User: The target is a LuxR family transcriptional regulator from Actinomycetes, possibly just one domain of it.

Target sequence: MGTGMVTGHEAFTAFVATRGAALSRYAYVLSGDREEAADLVQDALLRTYARARGGAGFEHVEAYVRRAILTGYLDRRRREQRWRAIRHLLPGRGAADSAEEEVVLRSATHEVLAGLSPRQRACLVLRYYEDLPVAEIAAQLRCGPGTVKRHLSDGLRRVADRLGAEEGRIG

Starting minibinder, 67 residues: AEELLREAGREFREAIRSGREEDVEAVRRRSEEAFRRRGLLDEEVDAVLRAWEIMARFEVREARRRQ

How does this design sit on the target?

Expert: The prediction gives the helical binder no reliable placement, so there are no starting contacts to describe. Every structure here, and every rise, fall or lack of change in binding, is computed rather than measured. Each variant is compared with the working design, meaning the best so far, and only improvements are carried forward.

User: What happens on changing binder Ala51 to Tyr?

Expert: Computed binding goes down. This puts a large aromatic ring in place of a methyl group in helix 3, but neither version has a dependable placement, so contacts cannot explain the drop. Ala51 stays.

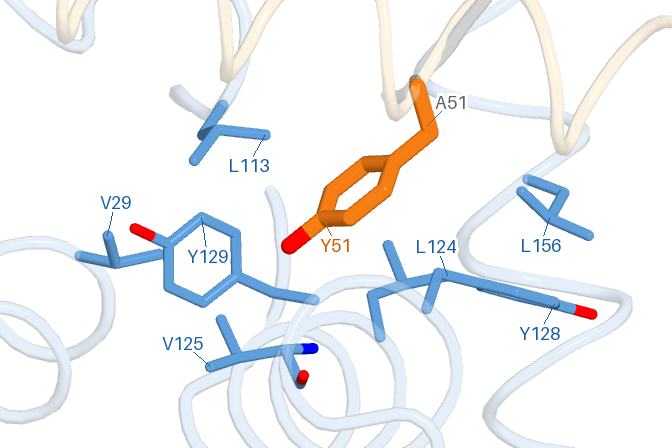
Ala51 to Tyr near target Val29, Leu124 and Tyr128, with the old binder overlaid on the new pose, the old side chain gray, the new one orange and target residues blue. Dashes in these pictures mark polar contacts in a single prediction; the text goes by what most predictions agree on, which may be fewer bonds.

User: And Val48 to Glu, in the same helix?

Expert: Predicted binding is about the same. The glutamate is modelled in a salt bridge with target Arg127, whereas valine has no trustworthy contacts to compare. That charge pair brings no evident advantage, and the working design keeps Val48.

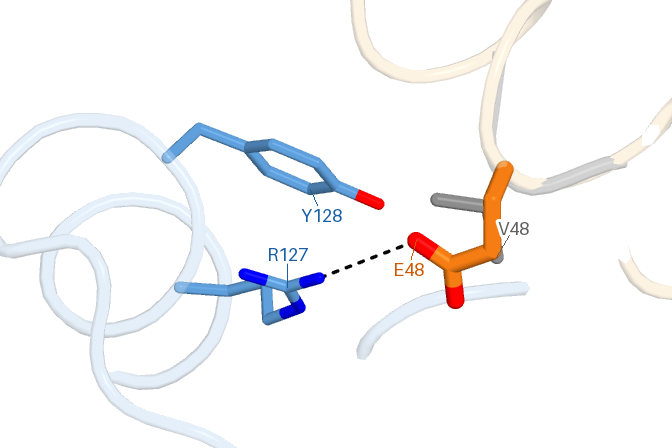
Val48 to Glu near target Arg127 and Tyr128, with the old binder overlaid on the new pose.

User: What about Glu59 to Asp?

Expert: This is predicted to boost binding greatly. The previously uncertain binder now has a defined position, with Asp59 in helix 3 hydrogen bonding to target Ser24 and resting against target Ala38. Aspartate keeps the negative charge but is one methylene shorter, which probably puts its carboxylate at a suitable distance from the serine hydroxyl. Asp59 joins the working design.

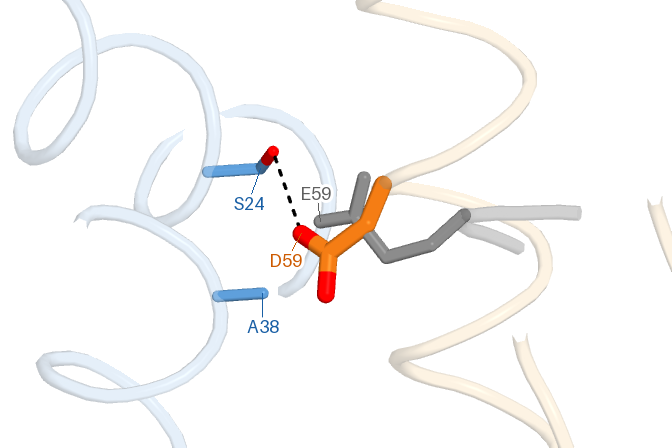
Glu59 to Asp, with target Ser24 and Ala38.

User: How does Glu44 to Pro fare?

Expert: Computed binding falls sharply. Glu44, early in helix 3, lies against target Tyr49; with proline, the binder can no longer be placed reliably. Proline restricts the backbone and lacks an amide hydrogen, so it may disturb the helix as well as remove a contact. Glu44 stays.

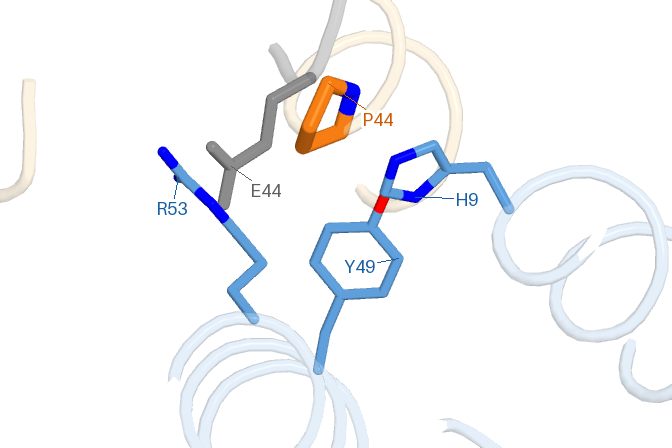
Glu44 to Pro, with target His9, Tyr49 and Arg53.

User: What does Phe58 to Trp do?

Expert: It is expected to reduce affinity greatly. Phe58 in helix 3 covers target Ala17, Gly20 and Ala21, small residues that let a flat ring approach the target helix closely. With tryptophan the pose becomes uncertain, perhaps because the larger ring does not fit that patch. Phe58 is retained.

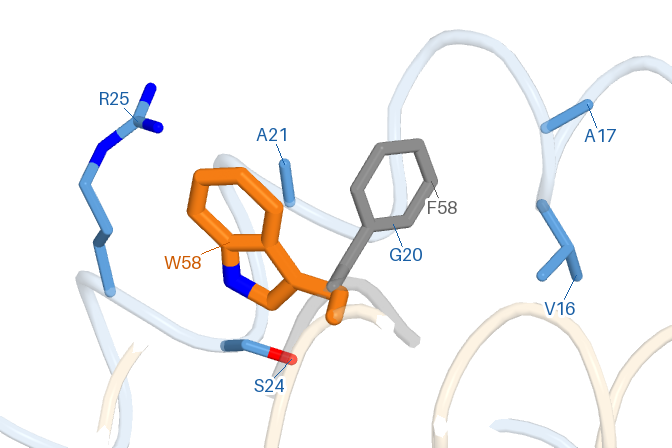
Phe58 to Trp, with target Ala17, Gly20 and Ala21.

User: And Trp52 to Leu?

Expert: Computed binding goes down steeply. Trp52, midway along helix 3, spans target Gln42, Leu45 and Leu46, while the leucine variant has no convincing placement. Leucine is also hydrophobic, but probably cannot cover the surface that the broad indole ring does. The working design keeps Trp52.

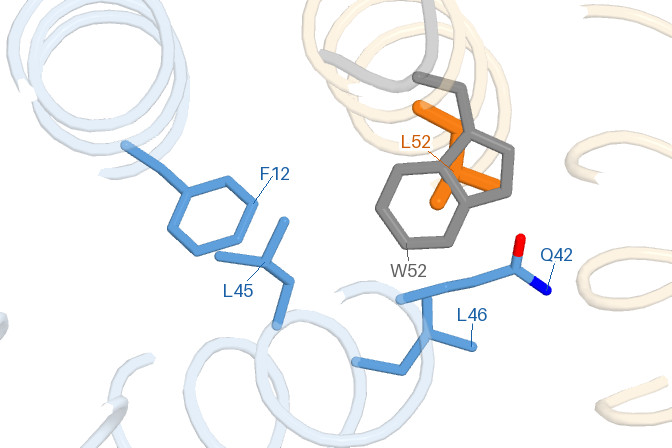
Trp52 to Leu, with target Phe12, Gln42, Leu45 and Leu46.

User: What comes of Ala51 to Val?

Expert: The substitution is predicted to diminish binding greatly. Ala51 nestles against target Phe12 and Val16, and with valine the pose is no longer dependable. The branched side chain may crowd a close approach between helices. A need for small size would also fit the tyrosine result, though that comes from a design with no clear placement. Ala51 remains.

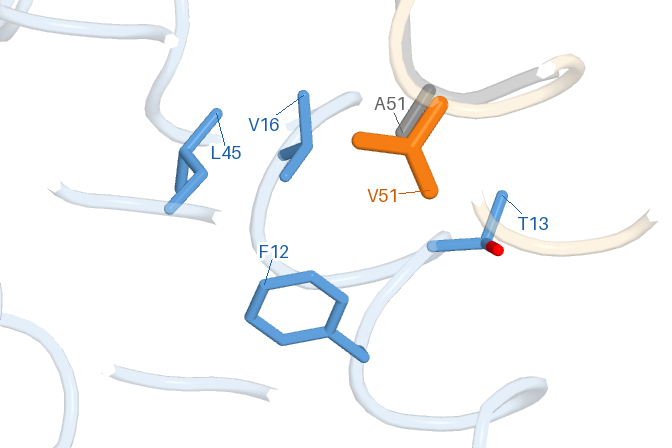
Ala51 to Val, with target Phe12, Thr13, Val16 and Leu45.

User: How about Ala47 to Ser?

Expert: Expected affinity is essentially unchanged. Ala47 in helix 3 touches target His9. Serine keeps that contact and adds hydrogen bonds to the His9 backbone and to target Thr13. Binder Glu44 also gains a hydrogen bond to target Tyr49, and binder Trp52 reaches target Phe12. The new bonds may only repay the cost of taking polar groups out of water. Ala47 stays.

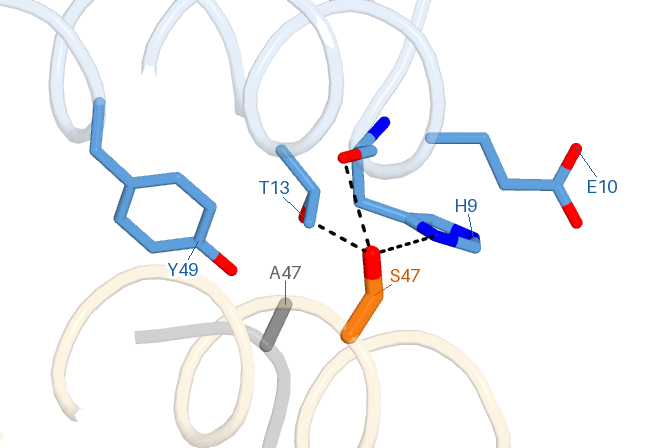
Ala47 to Ser, with target His9, Glu10, Thr13 and Tyr49.

User: In helix 1, what does Glu2 to Thr do?

Expert: Computed binding drops a long way. Glu2 leans on target Leu46, which threonine only grazes. Binder Leu5 loses its contact with that leucine too, although binder Ala47 gains a backbone hydrogen bond to target Thr13. Poorer coverage of the hydrophobic leucine is a plausible cause. Glu2 is kept.

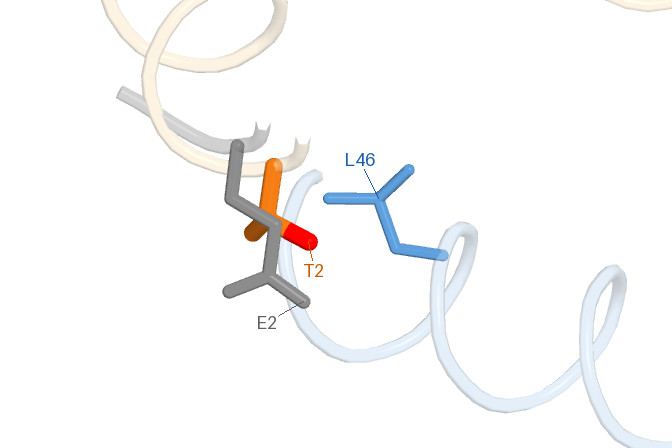
Glu2 to Thr, with target Leu46.

User: And Glu43 to Asp?

Expert: Predicted binding holds about level. Glu43, near the beginning of helix 3, only brushes target Met5 and His9. Aspartate sits more closely against that histidine, and binder Glu44 now meets it too, but these contacts seem to add little. Glu43 stays.

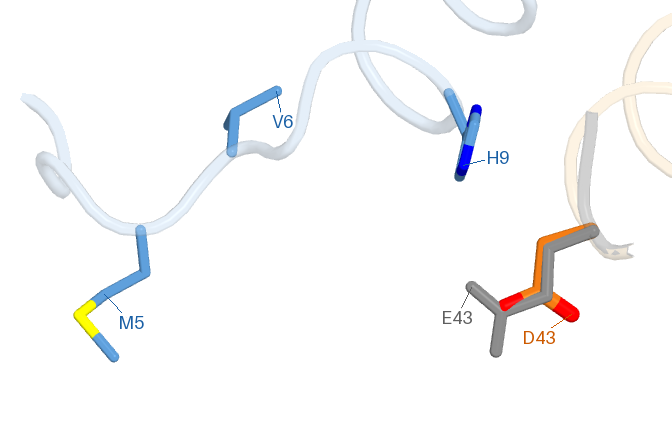
Glu43 to Asp, with target Met5, Val6 and His9.

User: What happens with Val48 to Leu?

Expert: This is expected to enhance affinity. Valine contacts target Tyr49, while leucine reaches both that ring and target Phe12, probably filling the space beside them better. Binder Arg6 and Ala47 gain backbone hydrogen bonds to target Gln42 and Thr13 respectively, and binder Glu44 gains a hydrogen bond to target Tyr49. Leu48 joins Asp59 in the working design.

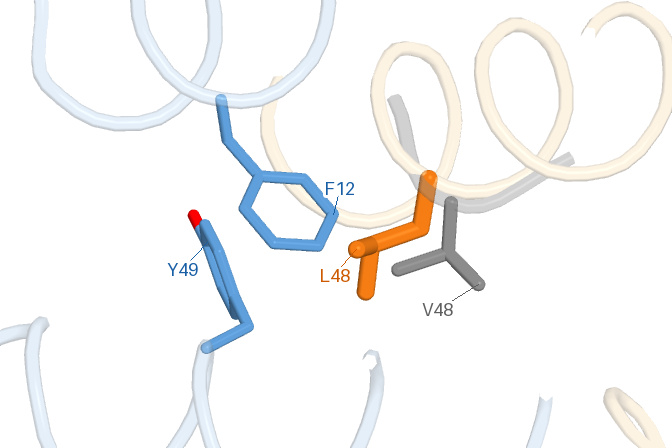
Val48 to Leu, with target Phe12 and Tyr49.

User: What about Phe58 to Asp?

Expert: Computed binding goes down sharply. The ring over target Ala17, Gly20 and Ala21 is gone, and the binder's position becomes uncertain. A small charged group probably suits this nonpolar patch poorly. Together with the tryptophan variant, this suggests that both shape and hydrophobicity matter. Phe58 stays.

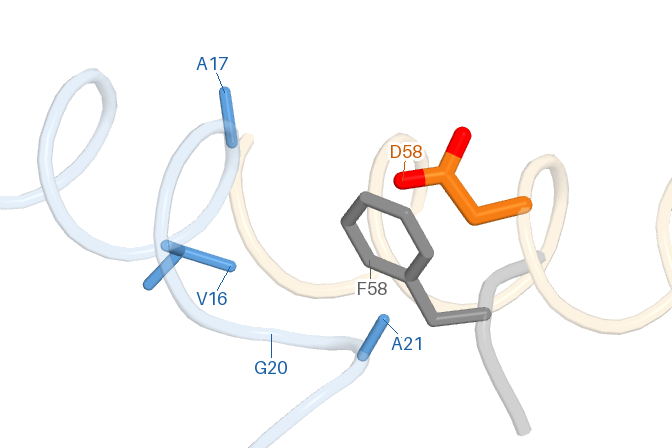
Phe58 to Asp near target Val16, Ala17, Gly20 and Ala21, with the variant overlaid on the earlier design's pose.

User: How does Asp59 to Gln fare?

Expert: A large reduction in affinity is predicted. Glutamine still meets target Ala38 but loses the hydrogen bond to target Ser24. Binder Glu2 leaves target Leu46, and binder Arg6 loses its links to target Gln42 and Asp43. New contacts, including a salt bridge from binder Asp42 to target Arg53, apparently do not compensate. Since glutamate also does poorly, aspartate's short reach probably matters, and it is retained.

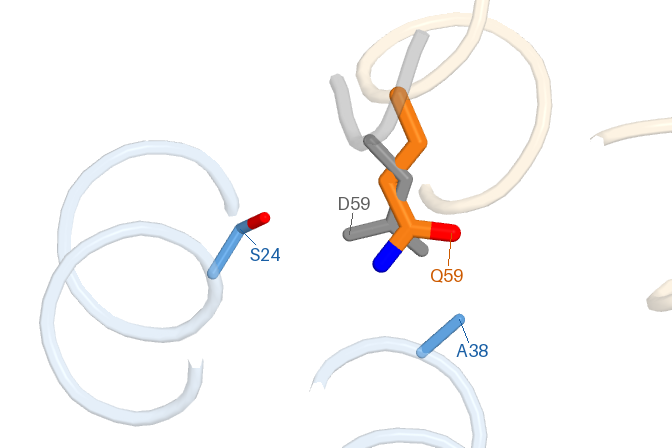
Asp59 to Gln, with target Ser24 and Ala38.

User: And Ala63 to Gln?

Expert: It is predicted to diminish binding. Both side chains, near the end of helix 3, rest against target Arg34, so the contacts offer no clear explanation. Ala63 stays.

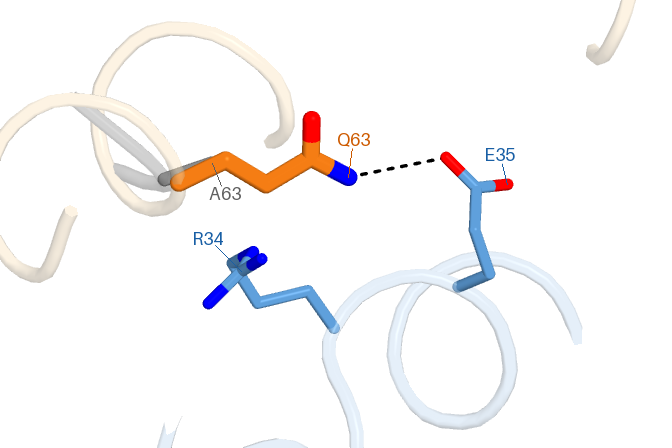
Ala63 to Gln, with target Arg34 and Glu35.

User: Next door, what does Glu62 to Gln do?

Expert: Computed binding goes down. Glu62 lies along target Ser24 and Arg25 and forms a salt bridge with the arginine. Glutamine is similar in size but neutral, and only skims those residues and target Ala21. The negative charge therefore seems useful, and Glu62 is kept.

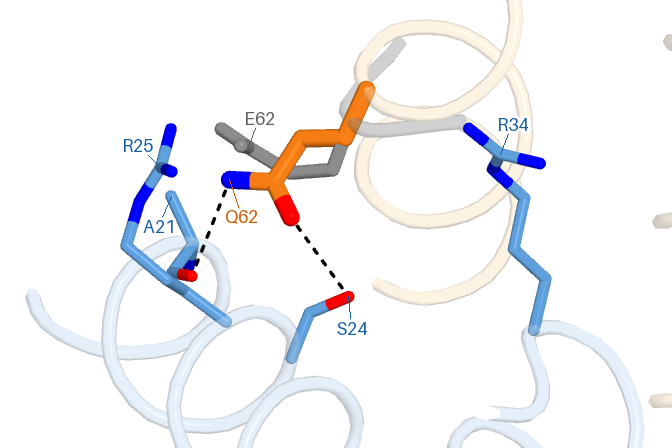
Glu62 to Gln, with target Ala21, Ser24, Arg25 and Arg34.

User: What comes of Glu44 to Lys?

Expert: Expected affinity stays about the same. Glutamate's hydrogen bond to target Tyr49 and salt bridge with target Arg53 disappear, but lysine lies against both and reaches target Ala52. The binder also shifts: its Glu2 and Arg6 lose contacts, its Leu5 meets target Tyr49, and its Gly9 and Arg13 hydrogen bond to target Gln42. These gains may offset the losses. Glu44 remains.

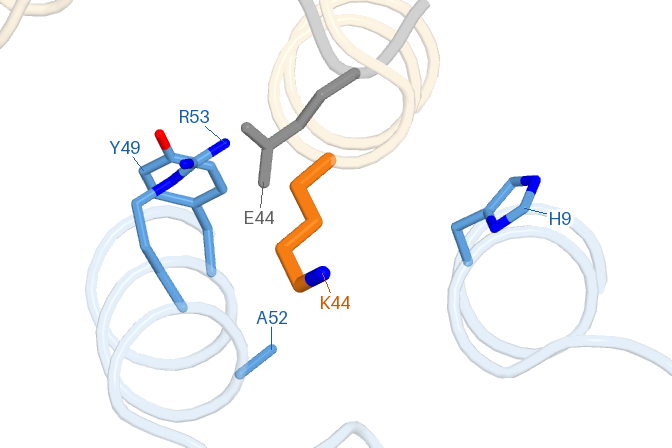
Glu44 to Lys, with target His9, Tyr49, Ala52 and Arg53.

User: How about Met55 to Gln?

Expert: Computed binding goes up. Methionine, in helix 3, touches target Val16, Gly20, Ser24, Val41 and Leu45. Glutamine keeps the Gly20, Val41 and Leu45 contacts and adds a hydrogen bond to the target's Gly20 backbone. Glycine leaves its backbone accessible, which probably gives the amide a partner in otherwise largely nonpolar surroundings. Gln55 enters the working design.

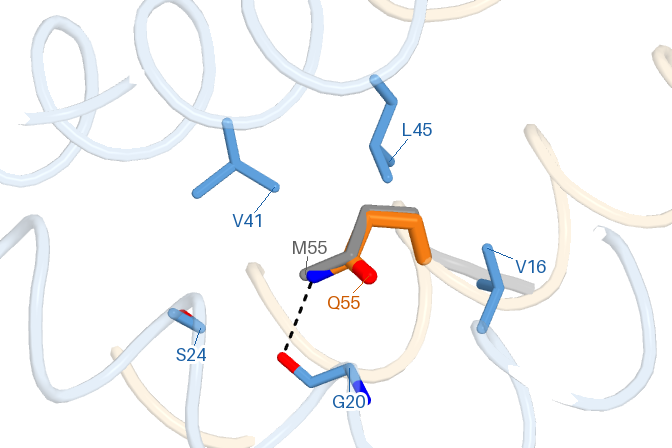
Met55 to Gln, with target Val16, Gly20, Ser24, Val41 and Leu45.

User: And Glu44 to Met?

Expert: This is expected to reduce affinity greatly. Methionine still touches target His9 and Tyr49, but loses the hydrogen bond to that tyrosine and the salt bridge and packing with target Arg53. Lysine gives up those bonds too without a predicted penalty, so the difference may lie in its continued contact with the arginine and its shifted pose. Glu44 stays.

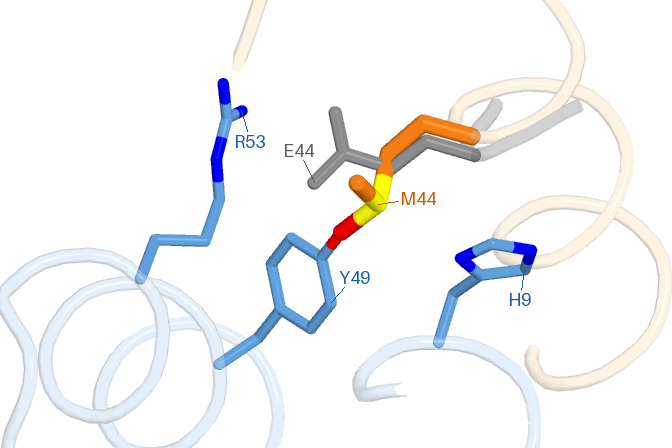
Glu44 to Met, with target His9, Tyr49 and Arg53.

User: What does Ile54 to Gln do?

Expert: It is predicted to diminish binding. Ile54 in helix 3 sits against target Val16 and Ala17, while glutamine makes only glancing contact with them and target Thr13. Unlike at binder position 55, the amide finds no hydrogen bond to the target, so the lost hydrophobic contact probably goes uncompensated. Ile54 is retained.

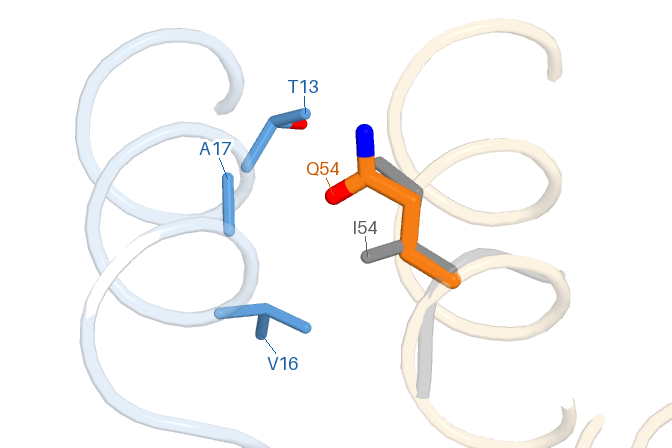
Ile54 to Gln, with target Thr13, Val16 and Ala17.

User: Which design comes out best overall?

Expert: The one combining Glu59 to Asp, Val48 to Leu and Met55 to Gln. Its computed binding is far above that of the start, and its interface is predicted with confidence.

Final sequence: AEELLREAGREFREAIRSGREEDVEAVRRRSEEAFRRRGLLDEEVDALLRAWEIQARFDVREARRRQ

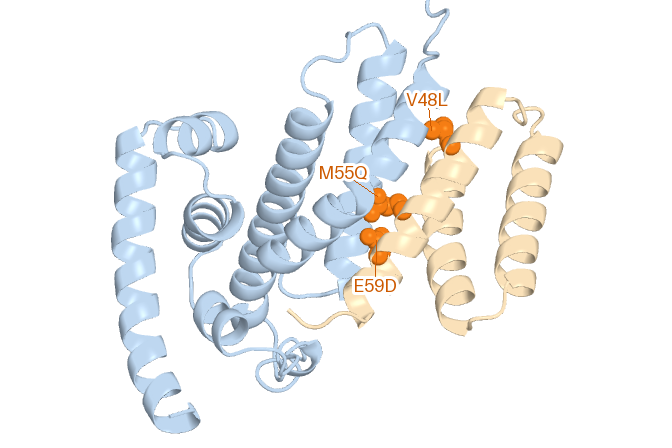
The whole final complex, with the target pale blue, the binder pale orange and the side chains that differ from the start as orange spheres.

User: What does this target want from a binder?

Expert: The predictions favor an interface carried mainly by binder helix 3, with a closely fitted nonpolar center. That means leucine at 48 against target Phe12 and Tyr49, a small alanine at 51, tryptophan at 52 across target Gln42, Leu45 and Leu46, isoleucine at 54 beside target Val16, and phenylalanine at 58 over the patch around target Gly20.

Polar side chains are favored at particular spots: binder Gln55 at the backbone of target Gly20, the short Asp59 at target Ser24, and Glu62 at target Arg25. Binder Glu44 pairs with target Tyr49 and Arg53, though lysine is tolerated. Helix 1 adds support, with Glu2 and Leu5 covering target Leu46. Its Arg6, Arg13 and Arg17 form modelled salt bridges along the target's acidic strip of Asp43, Asp39 and Glu35, although no variant tests them directly.

The predictions argue against enlarging binder Ala51 or Asp59, shrinking Trp52, replacing Phe58 with tryptophan or aspartate, and using proline or methionine at 44, threonine at 2, or glutamine at 54, 62 or 63. They favor side chains whose length and shape fit the site, and extra hydrogen bonds alone do not guarantee higher computed binding.